Q: One aspartate on the target holds the binder in two ways, through a salt bridge and a backbone hydrogen bond. It belongs to an ABC transporter from Thermotogaceae, and its partner is a 77-residue minibinder.

Target sequence: MIELRDVCFSYGDGFSLRNICLRIERGSFVLLVGANGSGKTTLLKILAGLLPIHSGSVRLDGRLVGSEELRELSCYVFHNPFDQIVGSTVEEDIAFGLENLGLNRNCIRNKVDRALRMFNLLEKSSANPLTLSGGTAQKLAVASMYVLEPEVFLLDEPTSMLDDLGVEELKEALSELKKLGKTIIISTHEPRVFFELATSVVHMVDGGVDFHGSVNAFIERQFGDVEL

Starting binder: GPEEKAEFMREANRVFKRLARELGLEDVKPLQLGFVGGKAFFSYTTKDFKLYVAIVADPKDPEDFVRRVVAEIKRRR

Predicted structure:
Amino acid sequence: MIELRDVCFSYGDGFSLRNICLRIERGSFVLLVGANGSGKTTLLKILAGLLPIHSGSVRLDGRLVGSEELRELSCYVFHNPFDQIVGSTVEEDIAFGLENLGLNRNCIRNKVDRALRMFNLLEKSSANPLTLSGGTAQKLAVASMYVLEPEVFLLDEPTSMLDDLGVEELKEALSELKKLGKTIIISTHEPRVFFELATSVVHMVDGGVDFHGSVNAFIERQFGDVEL
Amino acid sequence: GPEEKAEFMREANRVFKRLARELGLEDVKPLQLGFVGGKAFFSYTTKDFKLYVAIVADPKDPEDFVRRVVAEIKRRR
């Protein structure tokens, strides 16, 4: 799947990532956790192809790949969903990339209708996206990316601006992606929110991987024998 | 705020469509526009069906953003 081998990256005046070694399986739901400044966002941006690596390698299904191949594979969902809105309506925002690809009108309509149904946005299809709750706007961001058919969804602190209802709306959308076998990688300081969906946790400390394993192993490591 | 950012990107899309016609870049199809921190991003595809991203720090206005994106697109060709 995606394998990072001794990946390093620096912002020029110091260290950001140190010898990252990770293997991310297809269809996994990965929680990327750690304190601010631990390297979570930097690693996520490298996986998105938005930052280069300084040294090491990234492999996709055993083949060496660079930033270009990673960008083809994935999409990035930002922590503020309103930063990604372009359309004047929900359906126009979902259609934006498809229209620019020059797809047939009926094909676009069908893809947009499917996304509206899948993410429970039909009743809001004509609404101004800027009037949406944060949770519904985050669902819209996911839906708008889904129609472009990426294999990997990269989410950067997607709950940071959401209330409890918004978090549940986002979890529903991510559950749909998981059912489709999509690979999902989320940076978060609220990992408990996602424990029921997650397949693994990556814990980062000071630009390195401190732990990579199952959710249960992560919980036991942090709390010993404490039941949740 | 969010209204200003959305209008910025709507205007950027209009500016890009105009410049693409003028500069022979109509094969470039915008897919996603938005902000990440103080940086603006412009993702697109071309006839090769590969995904490309241009990131512009601190754009002054939509025309500045798009002209710097177009410069990057031309540099890749």

What kind of evidence is there on changing this binder?

A: Every structure and binding effect here comes from computation rather than measurement. Each trial is compared with the working design, the best binder so far.

Q: Does L33Y+V53D reduce the binder's affinity for the target?

A: Yes, predicted affinity decreases. In the starting binder, L33 rests on target F96, and V53 on target L50 and R71. The variant cannot be placed reliably. Added bulk or polarity may disturb those contacts, but neither change can be blamed individually.

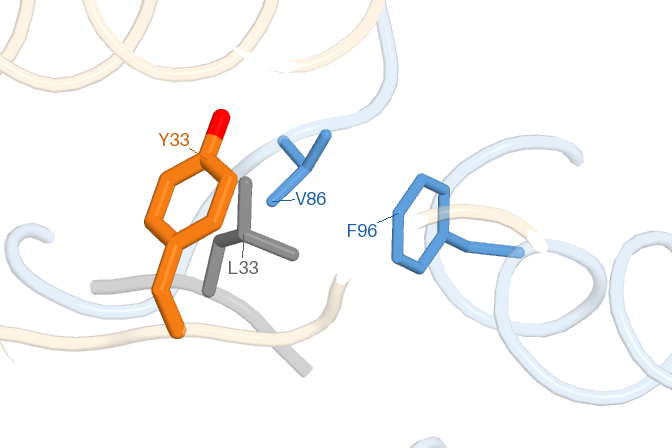
L33Y is laid onto the earlier pose, with the old side chain gray, the new one orange, and target V86 and F96 blue. The close-ups each come from a single predicted structure, whose polar contacts are dashed; the description keeps to bonds found in a majority of the models.

Q: Any binding benefit from F49G+L51M?

A: Yes, a predicted benefit, and both changes enter the working design. Binder F49 has no consistent contact, while G49 just grazes target E72. Binder L51 lies against target R71 and E72; M51 stays against R71 and adds a backbone hydrogen bond to it. Less bulk may let the strand settle, though the credit belongs to the pair.

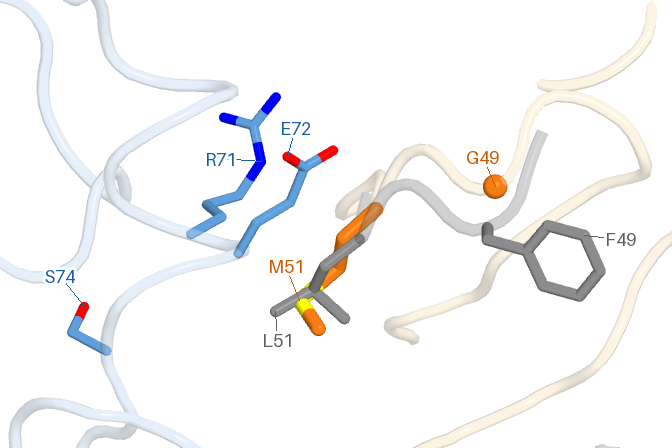
F49G+L51M is shown with target R71, E72 and S74.

Q: Can N13Y+M51E be regarded as beneficial for engaging the target?

A: No, it is predicted to be detrimental. Binder N13 touches target F96 and binder M51 touches target R71. Glutamate might seem a natural partner for arginine, but the variant has no dependable binding geometry, so the cause stays open.

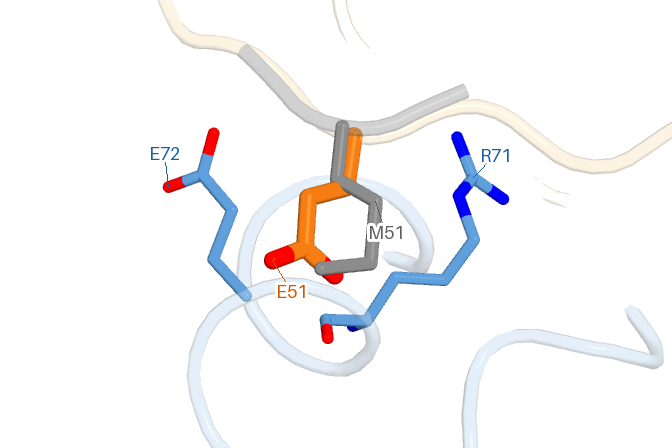
M51E is shown with target R71 and E72.

Q: Suppose someone swaps in F35Q. Is that an upgrade for binding?

A: No, a computed downgrade. Both residues form the backbone hydrogen bond with target D83, but only phenylalanine also leans against it. That loss may outweigh new contacts from binder N13 to target V86 and from binder Q32 to the backbone of target Y76.

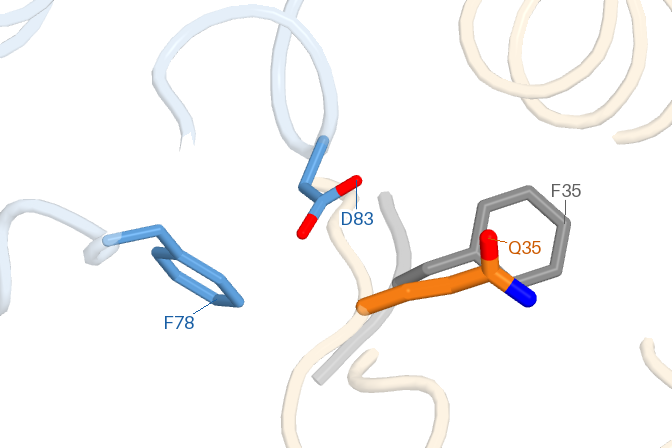
F35Q appears with target F78 and D83.

Q: Estimate whether K29E improves, impairs or maintains binding.

A: It is expected to impair binding severely. Binder K29 lies along target N100, and the variant finds no convincing placement. Lysine's long hydrocarbon stem may suit this spot better than a shorter, negatively charged side chain.

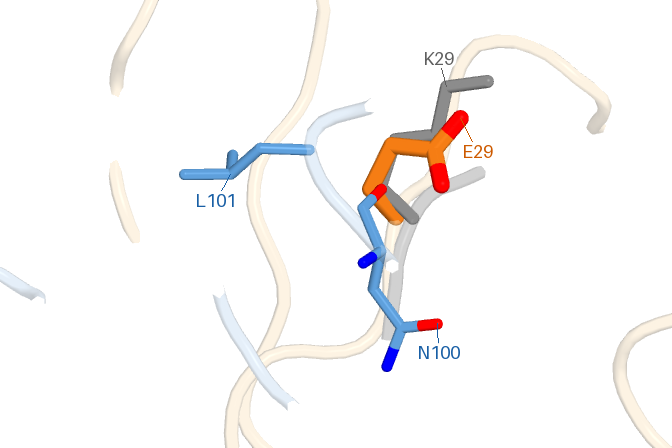
K29E appears with target N100 and L101.

Q: Is there any binding benefit from V36L?

A: Yes, a large predicted benefit, so it is carried forward. On the binder's first strand, V36 meets target F78, whereas L36 reaches Y76 too. Binder Q32 also gains contact with target F78, and binder F41 with target L50. Leucine's extra reach probably fills this aromatic patch better.

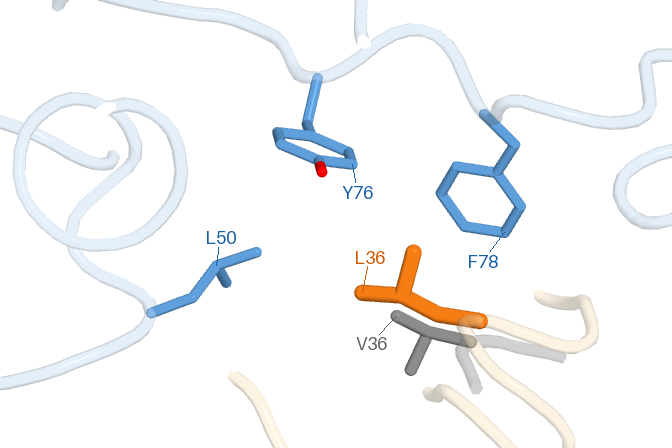
V36L is drawn with target L50, Y76 and F78.

Q: Can L31Y be considered beneficial for engagement?

A: No, it is modelled as strongly detrimental. Binder L31 nestles against target L101, while tyrosine meets target L148 instead. Binder Q32 gains a hydrogen bond to the backbone of target Y76, but binder L36 loses target F78. The larger ring may displace the strand.

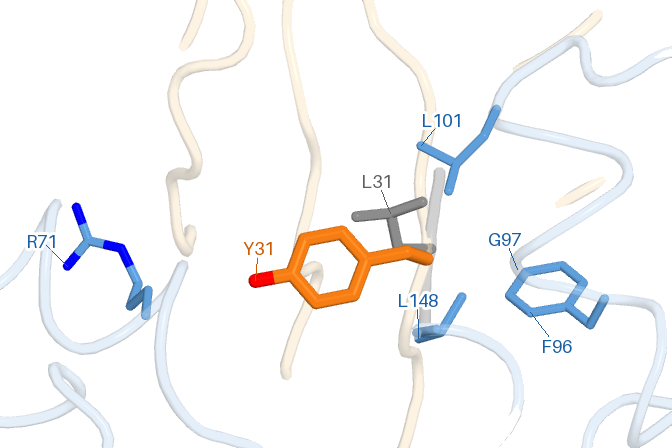
L31Y is drawn with target R71, F96, G97, L101 and L148.

Q: Suppose P30F goes in. Would that be an upgrade?

A: No, a steep predicted downgrade. Binder P30 fits against target F96 and N100. Phenylalanine retains F96 and the backbone hydrogen bond to N100 but loses the close fit against N100, and binder R10 loses its bond to target G87. Proline's compact, rigid ring may be what this spot needs.

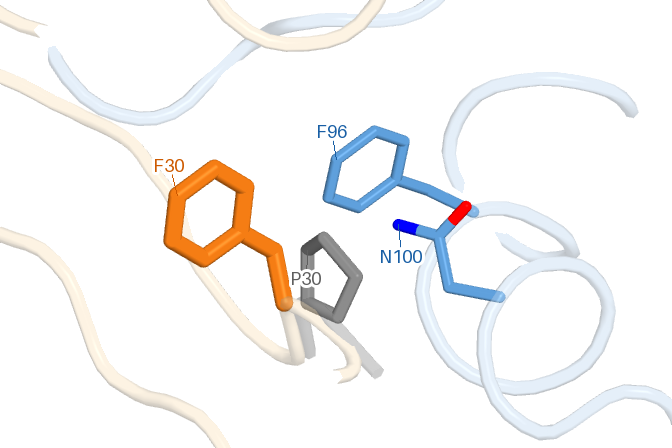
P30F is shown with target F96 and N100.

Q: Would you estimate that G34H+F41W improves, impairs or maintains binding?

A: It likely impairs binding greatly, by the prediction. Binder G34 brushes target F78, D83 and Q84, while F41, on the binder's second strand, sits against target L50 and F78. The variant has no trustworthy placement. Both changes add bulk, so crowding at either site is plausible.

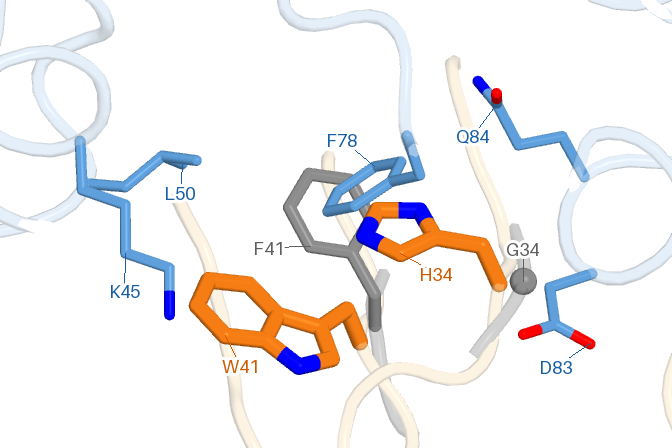
G34H+F41W appears with target K45, L50, F78, D83 and Q84.

Q: Does F35M reduce affinity?

A: Yes, computed affinity falls. Like phenylalanine, methionine touches target D83 and keeps the backbone hydrogen bond, so the contacts don't explain the drop. Since glutamine also fares worse, the aromatic ring itself may matter.

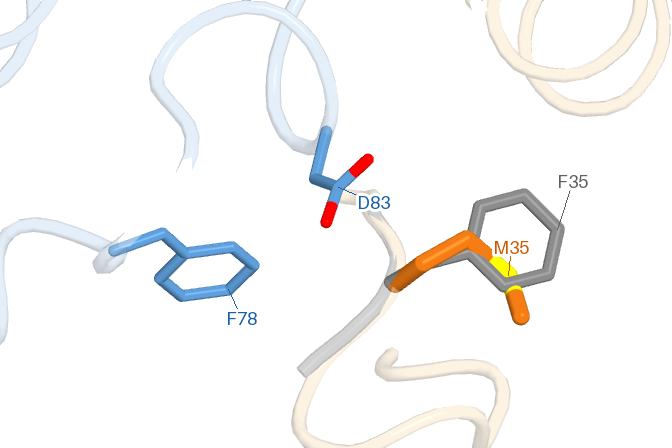
F35M is drawn with target F78 and D83.

Q: Any benefit to binding from P30T?

A: None. It is a major predicted liability. Proline's contacts with target F96 and N100 give way to an uncertain placement. As both threonine and phenylalanine fare badly, proline's shape and backbone restraint probably matter more than size alone.

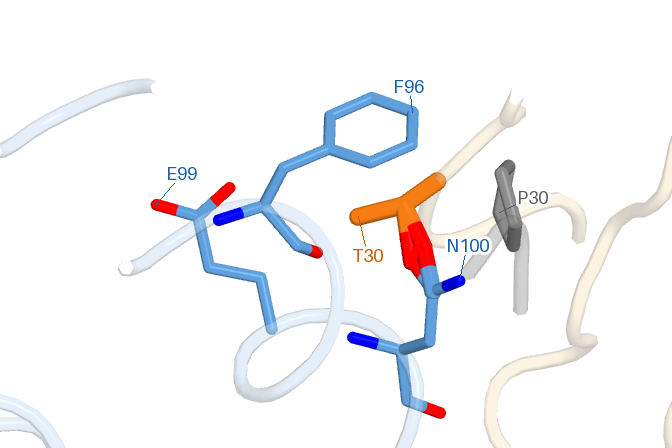
P30T is shown with target F96, E99 and N100.

Q: Can R10V be regarded as helpful for engaging the target?

A: No, it is computed to be highly detrimental. From the binder's first helix, R10 lies against target V86 and hydrogen-bonds to the backbone of V86 and G87. Valine only skims V86. Its short side chain has no hydrogen bond donors, which probably explains the loss.

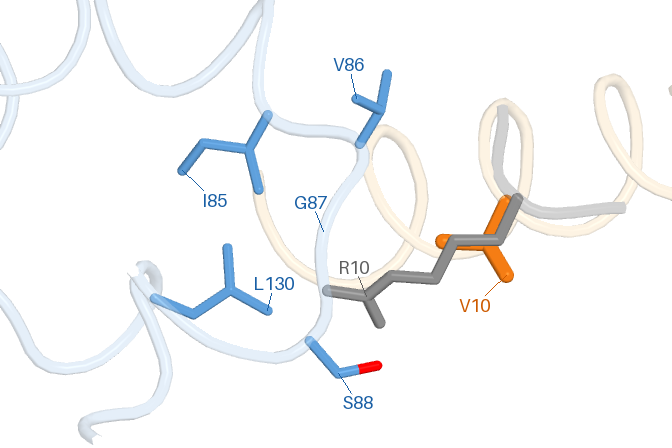
R10V appears with target I85, V86, G87, S88 and L130.

Q: Suppose someone substitutes M51G. Is that an upgrade?

A: No, more of a wash in the prediction, so M51 stays. Glycine keeps the backbone hydrogen bond to target R71 without the side-chain contact, and binder K50 stops pressing against target E68. This suggests the earlier gain from F49G+L51M owes little to methionine's side chain.

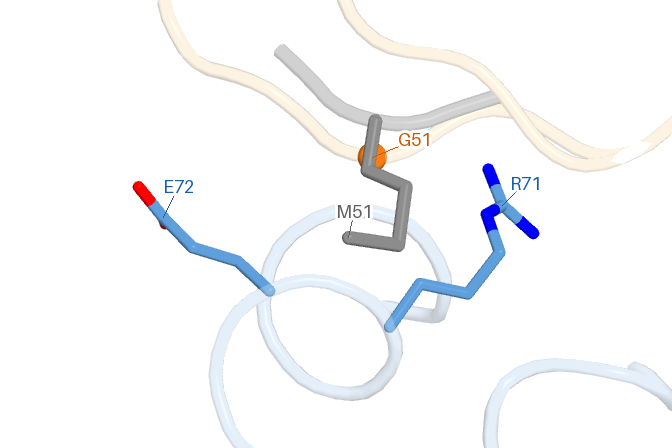
M51G is drawn with target R71 and E72.

Q: Estimate whether G37D improves, impairs or maintains binding.

A: It is predicted to improve binding, and it joins the working design. G37, in a binder loop, has no lasting contact, whereas D37 forms a salt bridge with target K45. Pairing with that positive charge is the likely source of the gain.

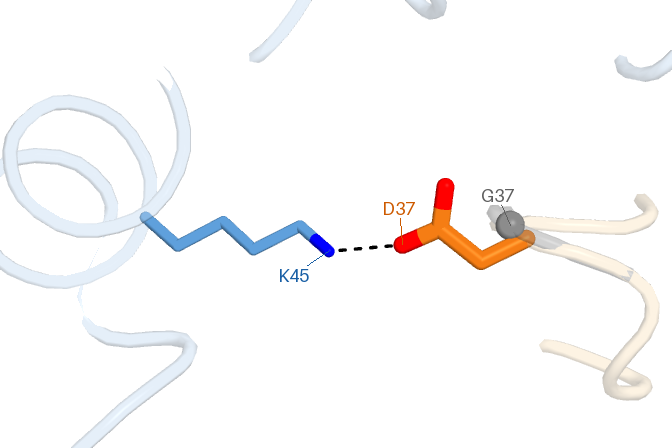
G37D is shown with target K45.

Q: Does A57P reduce the binder's affinity?

A: No, modelled affinity seems steady, and A57 stays. Neither residue makes a consistent target contact from this binder loop, which presumably tolerates proline.

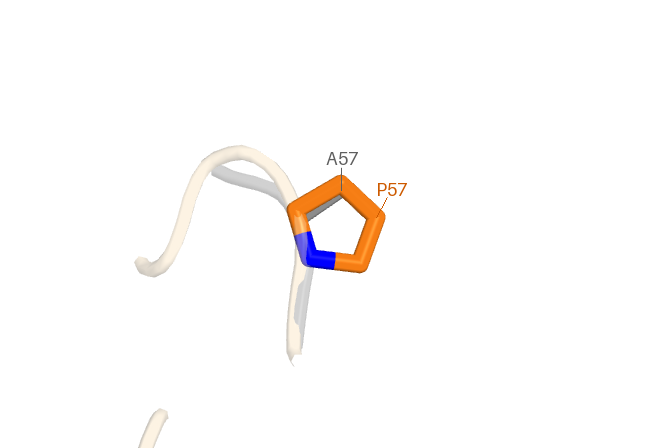
A57P is shown with no target residue near enough to draw.

Q: Which design is best overall?

A: The one carrying V36L+G37D+F49G+L51M. It is predicted to bind far better than the start, with a confidently modelled interface.

Its sequence: GPEEKAEFMREANRVFKRLARELGLEDVKPLQLGFLDGKAFFSYTTKDGKMYVAIVADPKDPEDFVRRVVAEIKRRR

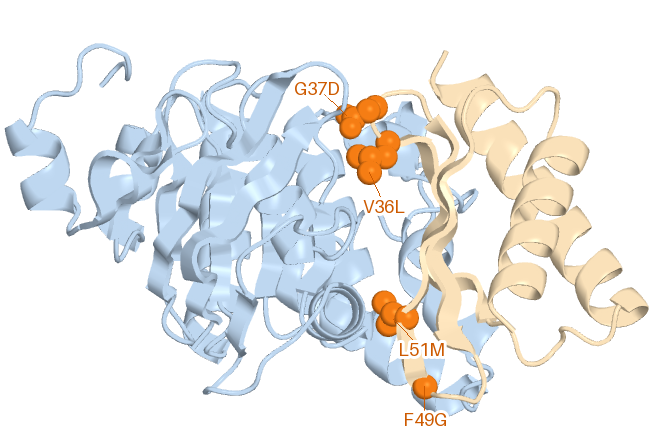
The whole final complex shows the target in pale blue and the binder in pale orange, with side chains that differ from the start as orange spheres.

Q: What does this target want from a binder?

A: The predictions favor a first strand held by backbone hydrogen bonds, from binder P30 to target N100 and from binder F35 to target D83, with proline and phenylalanine preferred there. Hydrophobic side chains of fitting size line that strand: L31 against target L101, L33 against target F96, and L36 against target Y76 and F78. Binder F41 and V53 cover target L50.

Around that core, they favor a long hydrogen bond donor at binder position 10 for the backbone of target V86 and G87, lysine at binder position 29, and an acid at binder position 37 for target K45. Binder position 51 seems to hold target R71 mainly through its backbone.

They disfavor reversing the charge of binder K29, replacing P30 or F35, shortening R10, and putting a large ring at position 31. Added bulk at binder positions 13, 33, 34 and 41, and acids at 51 and 53, are also suspect, though that evidence comes only from paired changes.